A phenylalanine on a loop of the thiamine biosynthesis protein ThiS, from Anaerococcus, sits where the two chains of the starting antibody Fv meet. ThiS is the target here. All structures come from models, and every effect on binding is predicted from them rather than measured.

Target sequence: MVLINGKEVKIKNEISLYEFLKENKFDPHFVAVEVNQELVKRENFKNFLVKDGYKVEVFSFVGGG

Starting design: VH: EVHLVESGGALVKPGGSLKLSCAASGFNFRRAMMSWVRQTPDKRLEWVATIDIGNLGTYYPDSVKGQFTISRDNAKNTLYLQMSSLKSEDTAMYYCSIYIGITMDYWGQGTSVTVSS VL: DVLMTQTPLSLPVSLGDQASISCKSSQSDDDDDDDFHIEWYLQKPGQSPKLLVYKVSNLASGVPDRFSGSGSGTDFTLKISRVEAEDLGTYYCFQISLDWYAFGGGTKLEIK

Co-folded model of the target and the binder:
């Protein structure tokens, strides 16, 4: 089980943070992400593996107007 | 209405420093991803810095990395660009812009920086 | 860094002509959905750039349907089926990557 914004989700295998975000309906180009309370910079999204027990916090861009 | 106003552009000598400001209103400033984009005299557009949501990260092209620093004051709704070691190739009109949804749809009117001896 | 090579630099036309502008990216921003983040902007003299197209082929609000965007991988195109006077100015492509952003060098659309 992986927590994403406090919700439990199941992963079958280890996947990149990039793919994990896409599967959970986020656009990786427009989010900021902390995993286990540490920032993952966007250049690392495709190489950072999400594993069982991880806590992912996704901060999305929300424009006014 | 989204409103962006750049200021702080000046004539500076090579090797000098300058800090640009962008006053913003009409959107949730803390939650915005914002950028500086410059337009050189030959009309080329160049991205020079982005600051992420909630100041969670900054991104720069190699051409200005270590030379420019983007920052913002969420309490004052103001974006900054600190420029140092300025060169003639840094001469440009500097725009601030924001991403609305997934597009960079709002731009200020720009502030002019000239680097000349 | 991502480099966008935009051609031509200058595109002289007559009103009513078809126009085509190309951008080539130095690296593909591939994903499972072929969902590339390519935008096109028009800048008229004395104005800031204005969005025409986002995500390769989606027209921004108020943009006439004579504009169309296409492409995939590293090759992207903006077409104008019948150029009108209001279409004159400088066009820029723009790629949104994860950690880098890049403009094309610009194409000046002007009357012959």
């Amino acid at each position: 089980m992986v927590l994403i914004n406090g919700k439990e989700v199941k992963i079958k295998n280890e996947i990149s943070l990039y793919e994990f975000l896409k599967e959970n309906k986020f656009d990786p180009h427009f989010v900021a992400v902390e995993v286990n309370q540490e920032l993952v910079k966007r250049e690392n999204f495709k190489n950072f593996l999400v594993k069982d027990g991880y806590k992912v916090e996704v901060f999305s861009f929300v424009g006014g107007g | 209405e989204v409103h962006l106003v750049e200021s702080g552009g000046a004539l500076v000598k090579p090797g000098g420093s300058l800090k640009l400001s962008c006053a913003a209103s009409g959107f949730n400033f803390r939650r915005a991803m914002m950028s500086w984009v410059r337009q050189t005299p030959d009309k080329r557009l160049e991205w020079v810095a982005t600051i992420d949501i909630g100041n969670l990260g900054t991104y720069y092209p190699d051409s200005v990395k270590g030379q420019f620093t983007i920052s913002r004051d969420n309490a004052k709704n103001t974006l900054y660009l600190q420029m140092s070691s300025l060169k003639s190739e840094d001469t440009a009109m500097y725009y601030c812009s924001i991403y609305i949804g997934i597009t960079m749809d709002y731009w200020g009117q720009g502030t002019s920086v000239t680097v000349s001896s | 860094d991502v480099l966008m090579t935009q051609t031509p630099l200058s595109l002289p036309v007559s009103l009513g002509d078809q126009a085509s502008i190309s951008c080539k990216s130095s690296q593909s921003d591939d994903d499972d959905d072929d969902d590339f983040h390519i935008e096109w902007y028009l800048q008229k003299p004395g104005q800031s750039p204005k969005l025409l197209v986002y995500k390769v082929s989606n027209l921004a609000s108020g943009v006439p349907d004579r504009f169309s965007g296409s492409g995939s991988g590293t090759d992207f195109t903006l077409k104008i089926s019948r150029v009108e006077a209001e279409d004159l100015g400088t066009y820029y492509c723009f790629q949104i990557s994860l950690d880098w952003y890049a403009f094309g060098g610009g194409t000046k659309l002007e009357i012959k």

The prefixes H: and L: mark the binder's heavy and light chains, and unprefixed residues belong to the target. Numbering is sequential along each chain. That phenylalanine is Phe30, and the site extends to Phe59 and Phe61 in one direction and to Tyr18 and a helix carrying Arg42, Phe45 and Lys46 in another. Each mutant is built on the running best, initially the starting design, and compared with it.

Problem. What is H:I102L + L:L98M predicted to do to affinity for the target?

Solution. It lowers it. In CDR-H3, H:Leu102 rests against Phe30 as the isoleucine does. In CDR-L3, L:Leu98 nestles among Tyr18, Pro28, His29, Arg42, Phe45 and Lys46, and methionine keeps all but Lys46. Branched leucine may fit this pocket better than a flexible chain, though either mutation could be responsible.

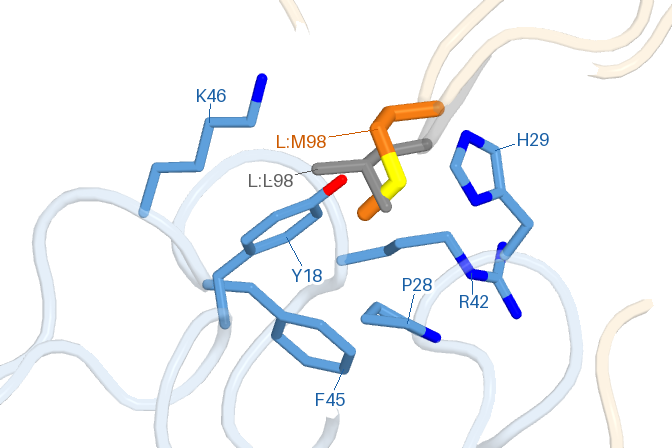
L:L98M beside Tyr18, Pro28, His29, Arg42, Phe45 and Lys46, with the old side chain gray, the new one orange and the target's residues blue. Throughout, dashed lines are the polar contacts of just the one model drawn; some don't hold up in repeat predictions, and the text doesn't count them.

Problem. Is L:D30S + L:D33N expected to help or hurt binding?

Solution. Neither, so the starting design stays. In CDR-L1, L:Asn33 gives up the aspartate's salt bridge and only grazes Lys22, while L:Ser30 brushes Lys46 from a previously idle position. The bridge seems dispensable, perhaps because water competes for its charges.

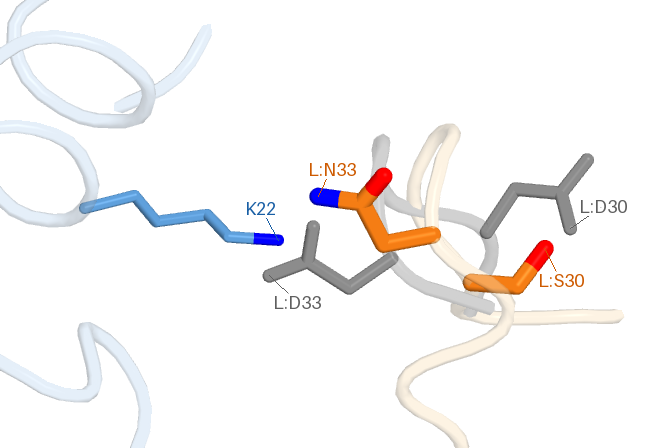
L:D33N and L:D30S, shown with Lys22.

Problem. Is H:F27M + H:Y106D predicted to bind better than, worse than or the same as the running best?

Solution. About the same, and it is not kept. In CDR-H1, a faint touch from H:Phe27 on Gly64 becomes one from methionine on Gly65. H:106, in CDR-H3, has no steady contact as either residue. Neither ring appears to contribute much at this stage.

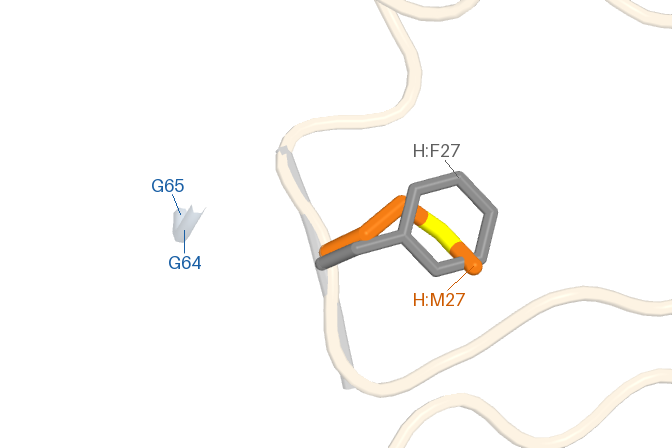
H:F27M near Gly64 and Gly65.

Problem. Does H:Y59M + H:I102V reduce the binder's modelled hold on the target?

Solution. No, the hold is about unchanged, and the running best stands. H:Tyr59, in CDR-H2, lies against Lys41 and Arg42 and hydrogen-bonds to the Arg42 backbone. Methionine retains only the packing on Arg42, and the shorter H:Val102 loses Phe30. A new backbone hydrogen bond from L:Asp30 to Lys46 may offset these losses.

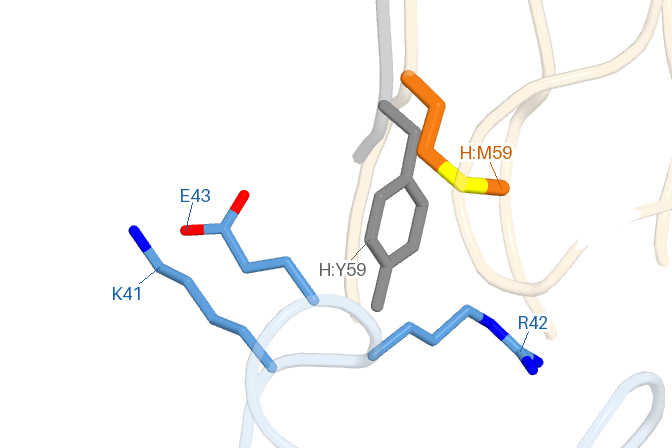
H:Y59M beside Lys41, Arg42 and Glu43.

Problem. Is H:R30K + H:M33I + H:G101S predicted to bind worse than the running best?

Solution. No, they are comparable, and nothing is carried forward. H:30 makes no steady contact before or after. Nearby in CDR-H1, H:Met33 spans Phe30 and Phe61, whereas isoleucine reaches only Phe30. H:Phe27 picks up Phe61, possibly compensating. In CDR-H3, H:Ser101 skims Phe30 much as glycine does.

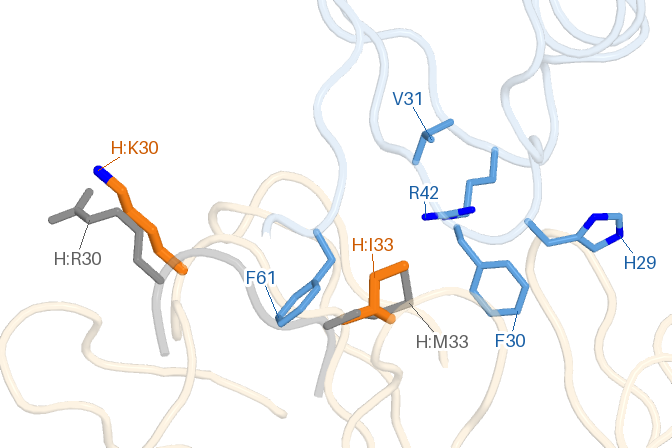
H:M33I and H:R30K, shown with His29, Phe30, Val31, Arg42 and Phe61.

Problem. What does L:D30G + L:D99L + L:Y101L do to predicted affinity?

Solution. It lowers it. In CDR-L3, L:Leu99 removes a like-charge pairing with Glu43 and packs against Arg42 and Glu43, which looks favorable. However, L:Leu101 loses the tyrosine's light touch on Arg42, and L:Gly30, still without steady contact, may loosen CDR-L1. Across the interface, H:Ile53 trades Phe59 for Ala32, which H:Leu56 leaves. No single cause stands out.

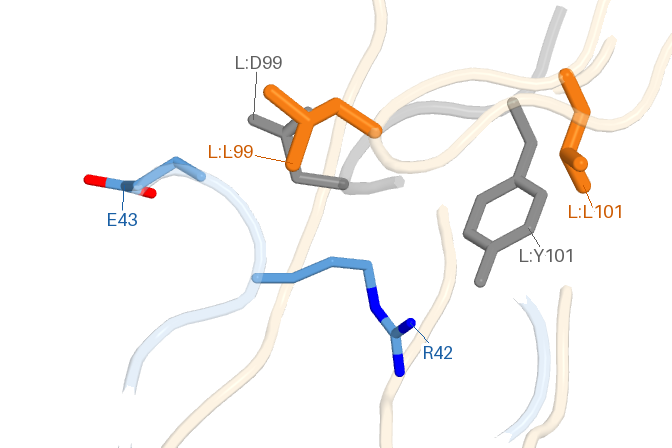
L:D99L and L:Y101L near Arg42 and Glu43.

Problem. Does H:L56K + H:Y99V + L:S97G help or hurt modelled binding?

Solution. It helps, and this mutant becomes the running best. In CDR-H2, H:Leu56 packs on Ala32 and Phe59, while lysine only skirts Leu39 and Lys41. In CDR-H3, valine turns the packing of H:Tyr99 on Phe30 into faint contact with Phe30 and Phe61. L:97 grazes His29 either way.

The mutated residues thus gain little themselves, but others shift: H:Phe27 meets Phe61, H:Met33 meets Arg42 and H:Asp52 meets Leu39, while H:Ile102 leaves Phe30. Smaller side chains may let the binder settle differently, though no mutation can be credited alone.

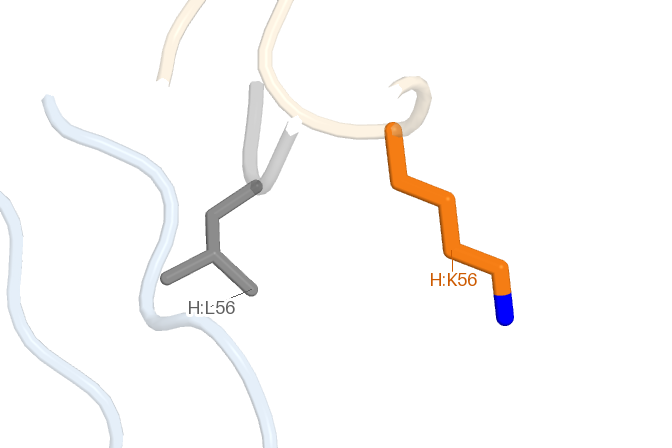
H:L56K, with the old binder laid onto the new pose and no target residue close enough to be drawn.

Problem. Is the predicted binding of L:D29S + L:G97I better, worse or the same?

Solution. Far worse. L:Asp29, in CDR-L1, now touches His29 only lightly, and serine loses even that. L:Ile97 grazes His29 as glycine does. Such small contact changes do not explain the drop. The aspartate may help shape its loop, or isoleucine may strain the backbone next to L:Leu98.

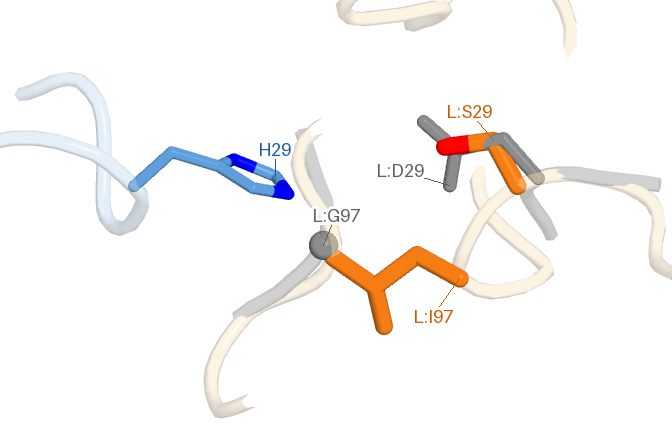
L:D29S and L:G97I beside His29.

Problem. Does H:G101S + L:D29L + L:F36H reduce the predicted hold on the target?

Solution. Yes, greatly. H:Ser101 brushes Phe30 and Phe61, L:Leu29 loses His29, and L:36 has no steady contact as either residue. H:Phe27 also leaves Phe61, and H:Asp52 leaves Leu39. Since H:G101S appears in an earlier neutral mutant, suspicion falls on CDR-L1. Both mutants lacking L:Asp29 fare badly, although neither isolates it.

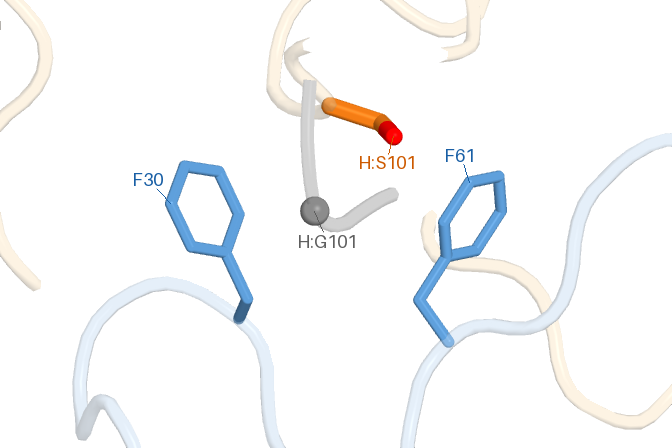
H:G101S near Phe30 and Phe61.

Problem. Is H:R31K + H:G101S expected to bind worse than the running best?

Solution. No, they are comparable, and the running best stays. H:Arg31, in CDR-H1, now lies against Phe59, and the similarly charged lysine skims Phe59, Ser60 and Phe61. H:Ser101 keeps the glycine's faint touch on Phe30. This further suggests that the light-chain mutations cause the previous drop.

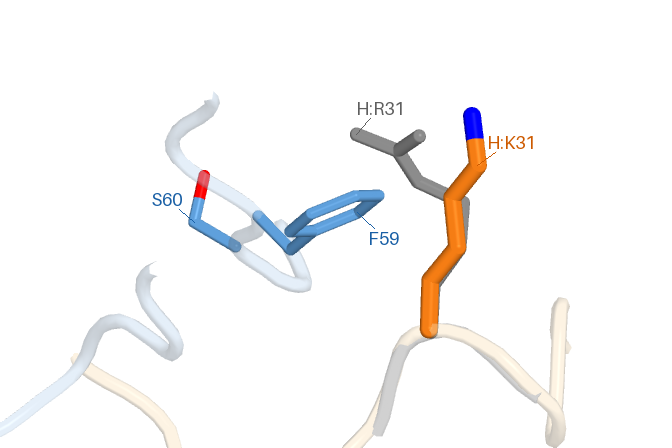
H:R31K beside Phe59 and Ser60.

Problem. What is H:R31H + L:L98K predicted to do to affinity?

Solution. It lowers it sharply. The mutant cannot be placed on the target with confidence, so its contacts are unknown. It replaces both the arginine against Phe59 and the leucine in the Tyr18 and Phe45 pocket. Lysine would bring a positive charge into that largely nonpolar hollow, near Arg42 and Lys46, making it the likelier culprit.

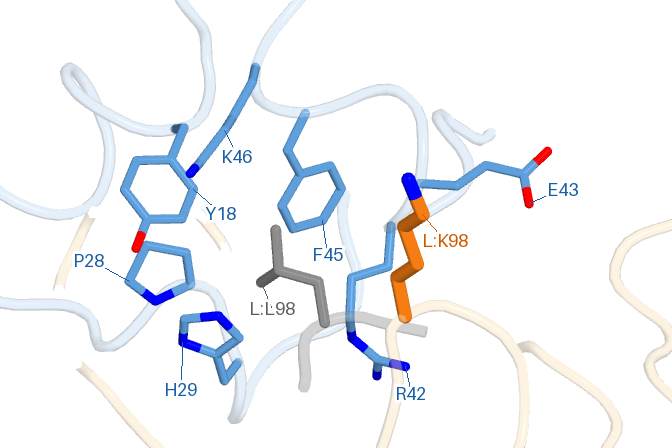
L:L98K, shown with Tyr18, Pro28, His29, Arg42, Glu43, Phe45 and Lys46.

Problem. Is L:D31E + L:Y101R predicted to help or hurt binding?

Solution. It helps, and both mutations enter the running best. In CDR-L1, L:Asp31 forms a salt bridge with Lys22, while the longer glutamate pairs with Lys46 instead. L:Arg101 grazes His29, where tyrosine has no steady contact. Meanwhile H:Arg31 gains a backbone-to-backbone hydrogen bond with Ser60, H:Met33 reaches Val31 and H:Val99 settles onto Phe30. The benefit may come from this broader seating as much as from either side chain.

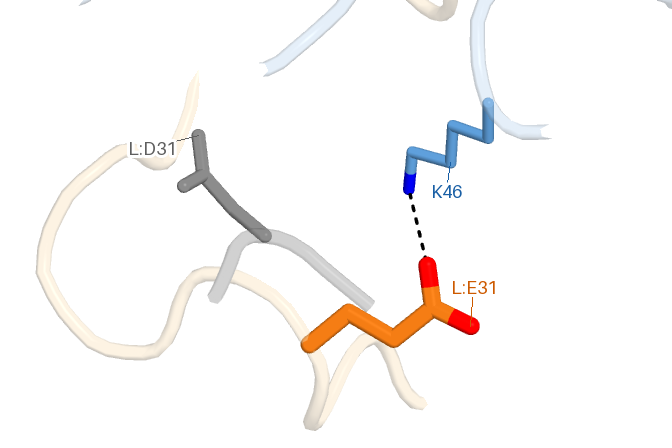
L:D31E beside Lys46, with the old binder laid onto the new pose.

Problem. Does H:Y59A + H:G101F bind better, worse or the same in the model?

Solution. Far worse. Alanine forfeits both the packing and the hydrogen bond that H:Tyr59 makes with Arg42. H:Phe101 packs on Phe30, which glycine only brushes, but the backbone bond to Ser60 disappears, as does a contact between H:Tyr106 and Phe61. Given the earlier tolerance of methionine, H:59 may need bulk more than a hydroxyl. The new ring may also push the heavy chain out of place.

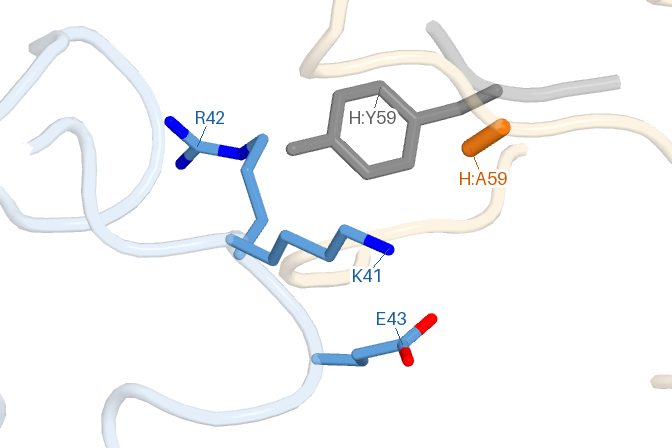
H:Y59A beside Lys41, Arg42 and Glu43.

Problem. Does L:D32K + L:L98E reduce the binder's expected hold?

Solution. Yes, severely, and no reliable pose emerges. L:Asp32, in CDR-L1, lies at the fringe of Tyr18, Lys22 and Lys46, where lysine could be repelled. Glutamate at L:98 might seem suited to Arg42 and Lys46, but it would have to shed water to enter the leucine's pocket. Mutants with either charge at L:98 now fare badly.

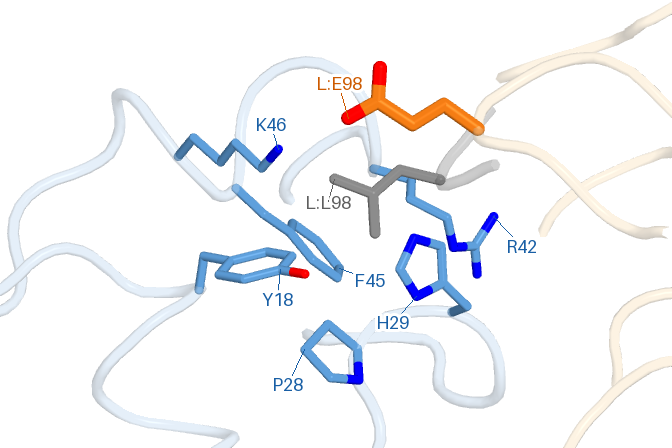
L:L98E, shown with Tyr18, Pro28, His29, Arg42, Phe45 and Lys46.

Problem. Is L:D32F + L:L98Q predicted to bind worse than the running best?

Solution. Yes, much worse. L:Phe32 packs against Tyr18 and Glu19, but removes an acid near the target's lysines. L:Gln98 stays in the pocket, keeps the leucine's backbone bond to Arg42 and adds a hydrogen bond to the Pro28 backbone, yet loses His29 and Lys46. The heavy chain's bond to Ser60 also goes. A new hydrogen bond may be poor compensation for leucine's nonpolar fit, although L:D32F could share the blame.

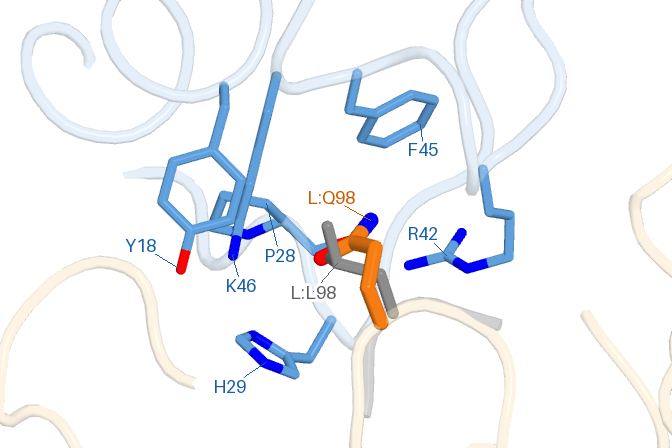
L:L98Q among Tyr18, Pro28, His29, Arg42, Phe45 and Lys46.

Problem. What does H:G54S + H:G101N do to computed affinity?

Solution. It raises it, giving a new running best. In CDR-H2, H:Ser54 lightly touches Leu39, where glycine has no steady contact, and H:Asn101 grazes Asp27 as well as Phe30. H:Met33 gains Phe30 and H:Ile53 gains Glu34, while H:Asp52 loses Ala32 and its salt bridge with Arg42. Replacing glycines may steady the loops, but the separate contributions are unknown.

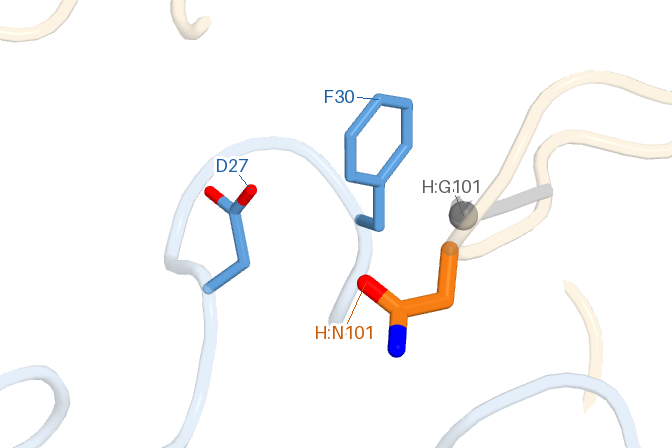
H:G101N beside Asp27 and Phe30.

Problem. Is H:R31Q + H:N101S + L:E31D expected to help or hurt binding?

Solution. Neither, and the running best is retained. H:Gln31 preserves the packing on Phe59 and the bond to Ser60, which as a backbone interaction needs no arginine. H:Ser101 rests on Phe30 but leaves Asp27. L:Glu31 has no steady contact by now, and aspartate packs against Lys46. These positions seem to allow some choice among polar residues.

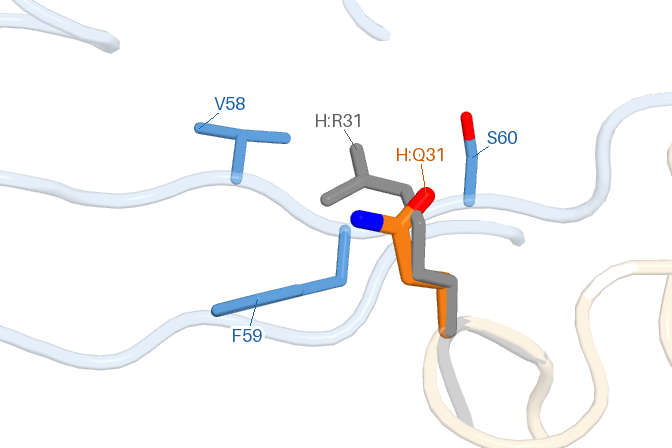
H:R31Q beside Val58, Phe59 and Ser60.

Problem. Is H:V99R + H:N101S predicted to bind better, worse or the same?

Solution. Worse. H:Arg99 packs on Phe30 as valine does, and H:Ser101 trades faint contacts with Asp27 and Phe30 for one with Phe61. H:Ile102 gains Phe30, but H:Val2 and H:Ile98 lose Phe61, and H:Met33 loses Ala32. Because H:N101S is part of the preceding neutral mutant, the long, charged arginine is the likelier cause, perhaps by disturbing the packing around Phe61.

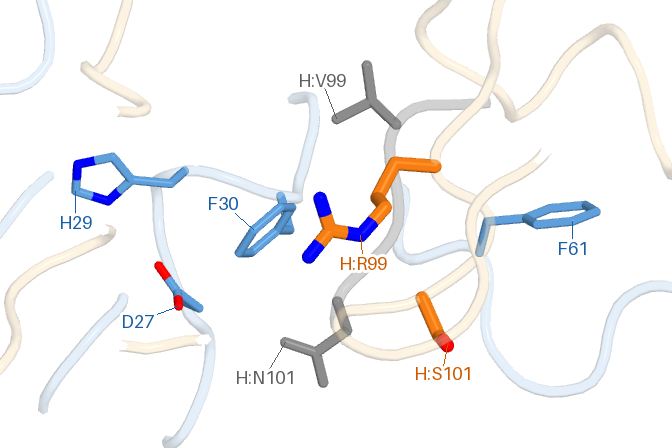
H:V99R and H:N101S, shown with Asp27, His29, Phe30 and Phe61.

The best design overall carries H:G54S + H:L56K + H:Y99V + H:G101N + L:D31E + L:S97G + L:Y101R. It is predicted to bind far better than the starting design, with a confidently modelled interface.

Final design: VH: EVHLVESGGALVKPGGSLKLSCAASGFNFRRAMMSWVRQTPDKRLEWVATIDISNKGTYYPDSVKGQFTISRDNAKNTLYLQMSSLKSEDTAMYYCSIVINITMDYWGQGTSVTVSS VL: DVLMTQTPLSLPVSLGDQASISCKSSQSDDEDDDDFHIEWYLQKPGQSPKLLVYKVSNLASGVPDRFSGSGSGTDFTLKISRVEAEDLGTYYCFQIGLDWRAFGGGTKLEIK

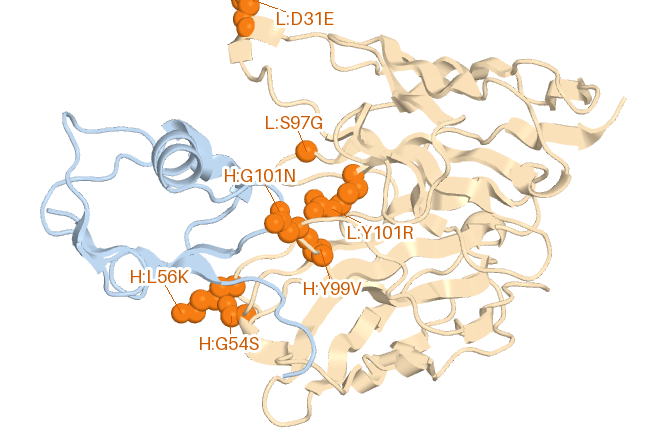
The whole final complex, with the target pale blue, the binder pale orange and the side chains that differ from the start as orange spheres.

The predictions favor a binder that covers this target's exposed rings with nonpolar side chains. H:Met33, H:Val99, L:His37 and L:Ile96 surround Phe30, while H:Val2, H:Phe27, H:Ala32, H:Ile98, H:Ile100 and H:Tyr106 gather around Phe61. H:Ile53 and H:Arg31 cover Phe59, and the backbones of H:Arg31 and H:Gly26 bond to Ser60 and Gly64. For the pocket by Tyr18, Pro28 and Phe45, leucine at L:98 is the preferred choice, since every mutant replacing it fares worse, though each also carries a second mutation.

Around that core, the models favor a sizeable side chain at H:59 against Arg42, a small polar one at H:101, and polar partners for Asp27, supplied by L:His37 and L:Lys55. They also favor keeping L:Asp29 and L:Asp32, although some individual salt bridges appear expendable. The changes they suggest avoiding, all inferred from combined mutations, are charged or polar residues at L:98, arginine at H:99, alanine at H:59, and added bulk such as phenylalanine at H:101 or isoleucine at L:97.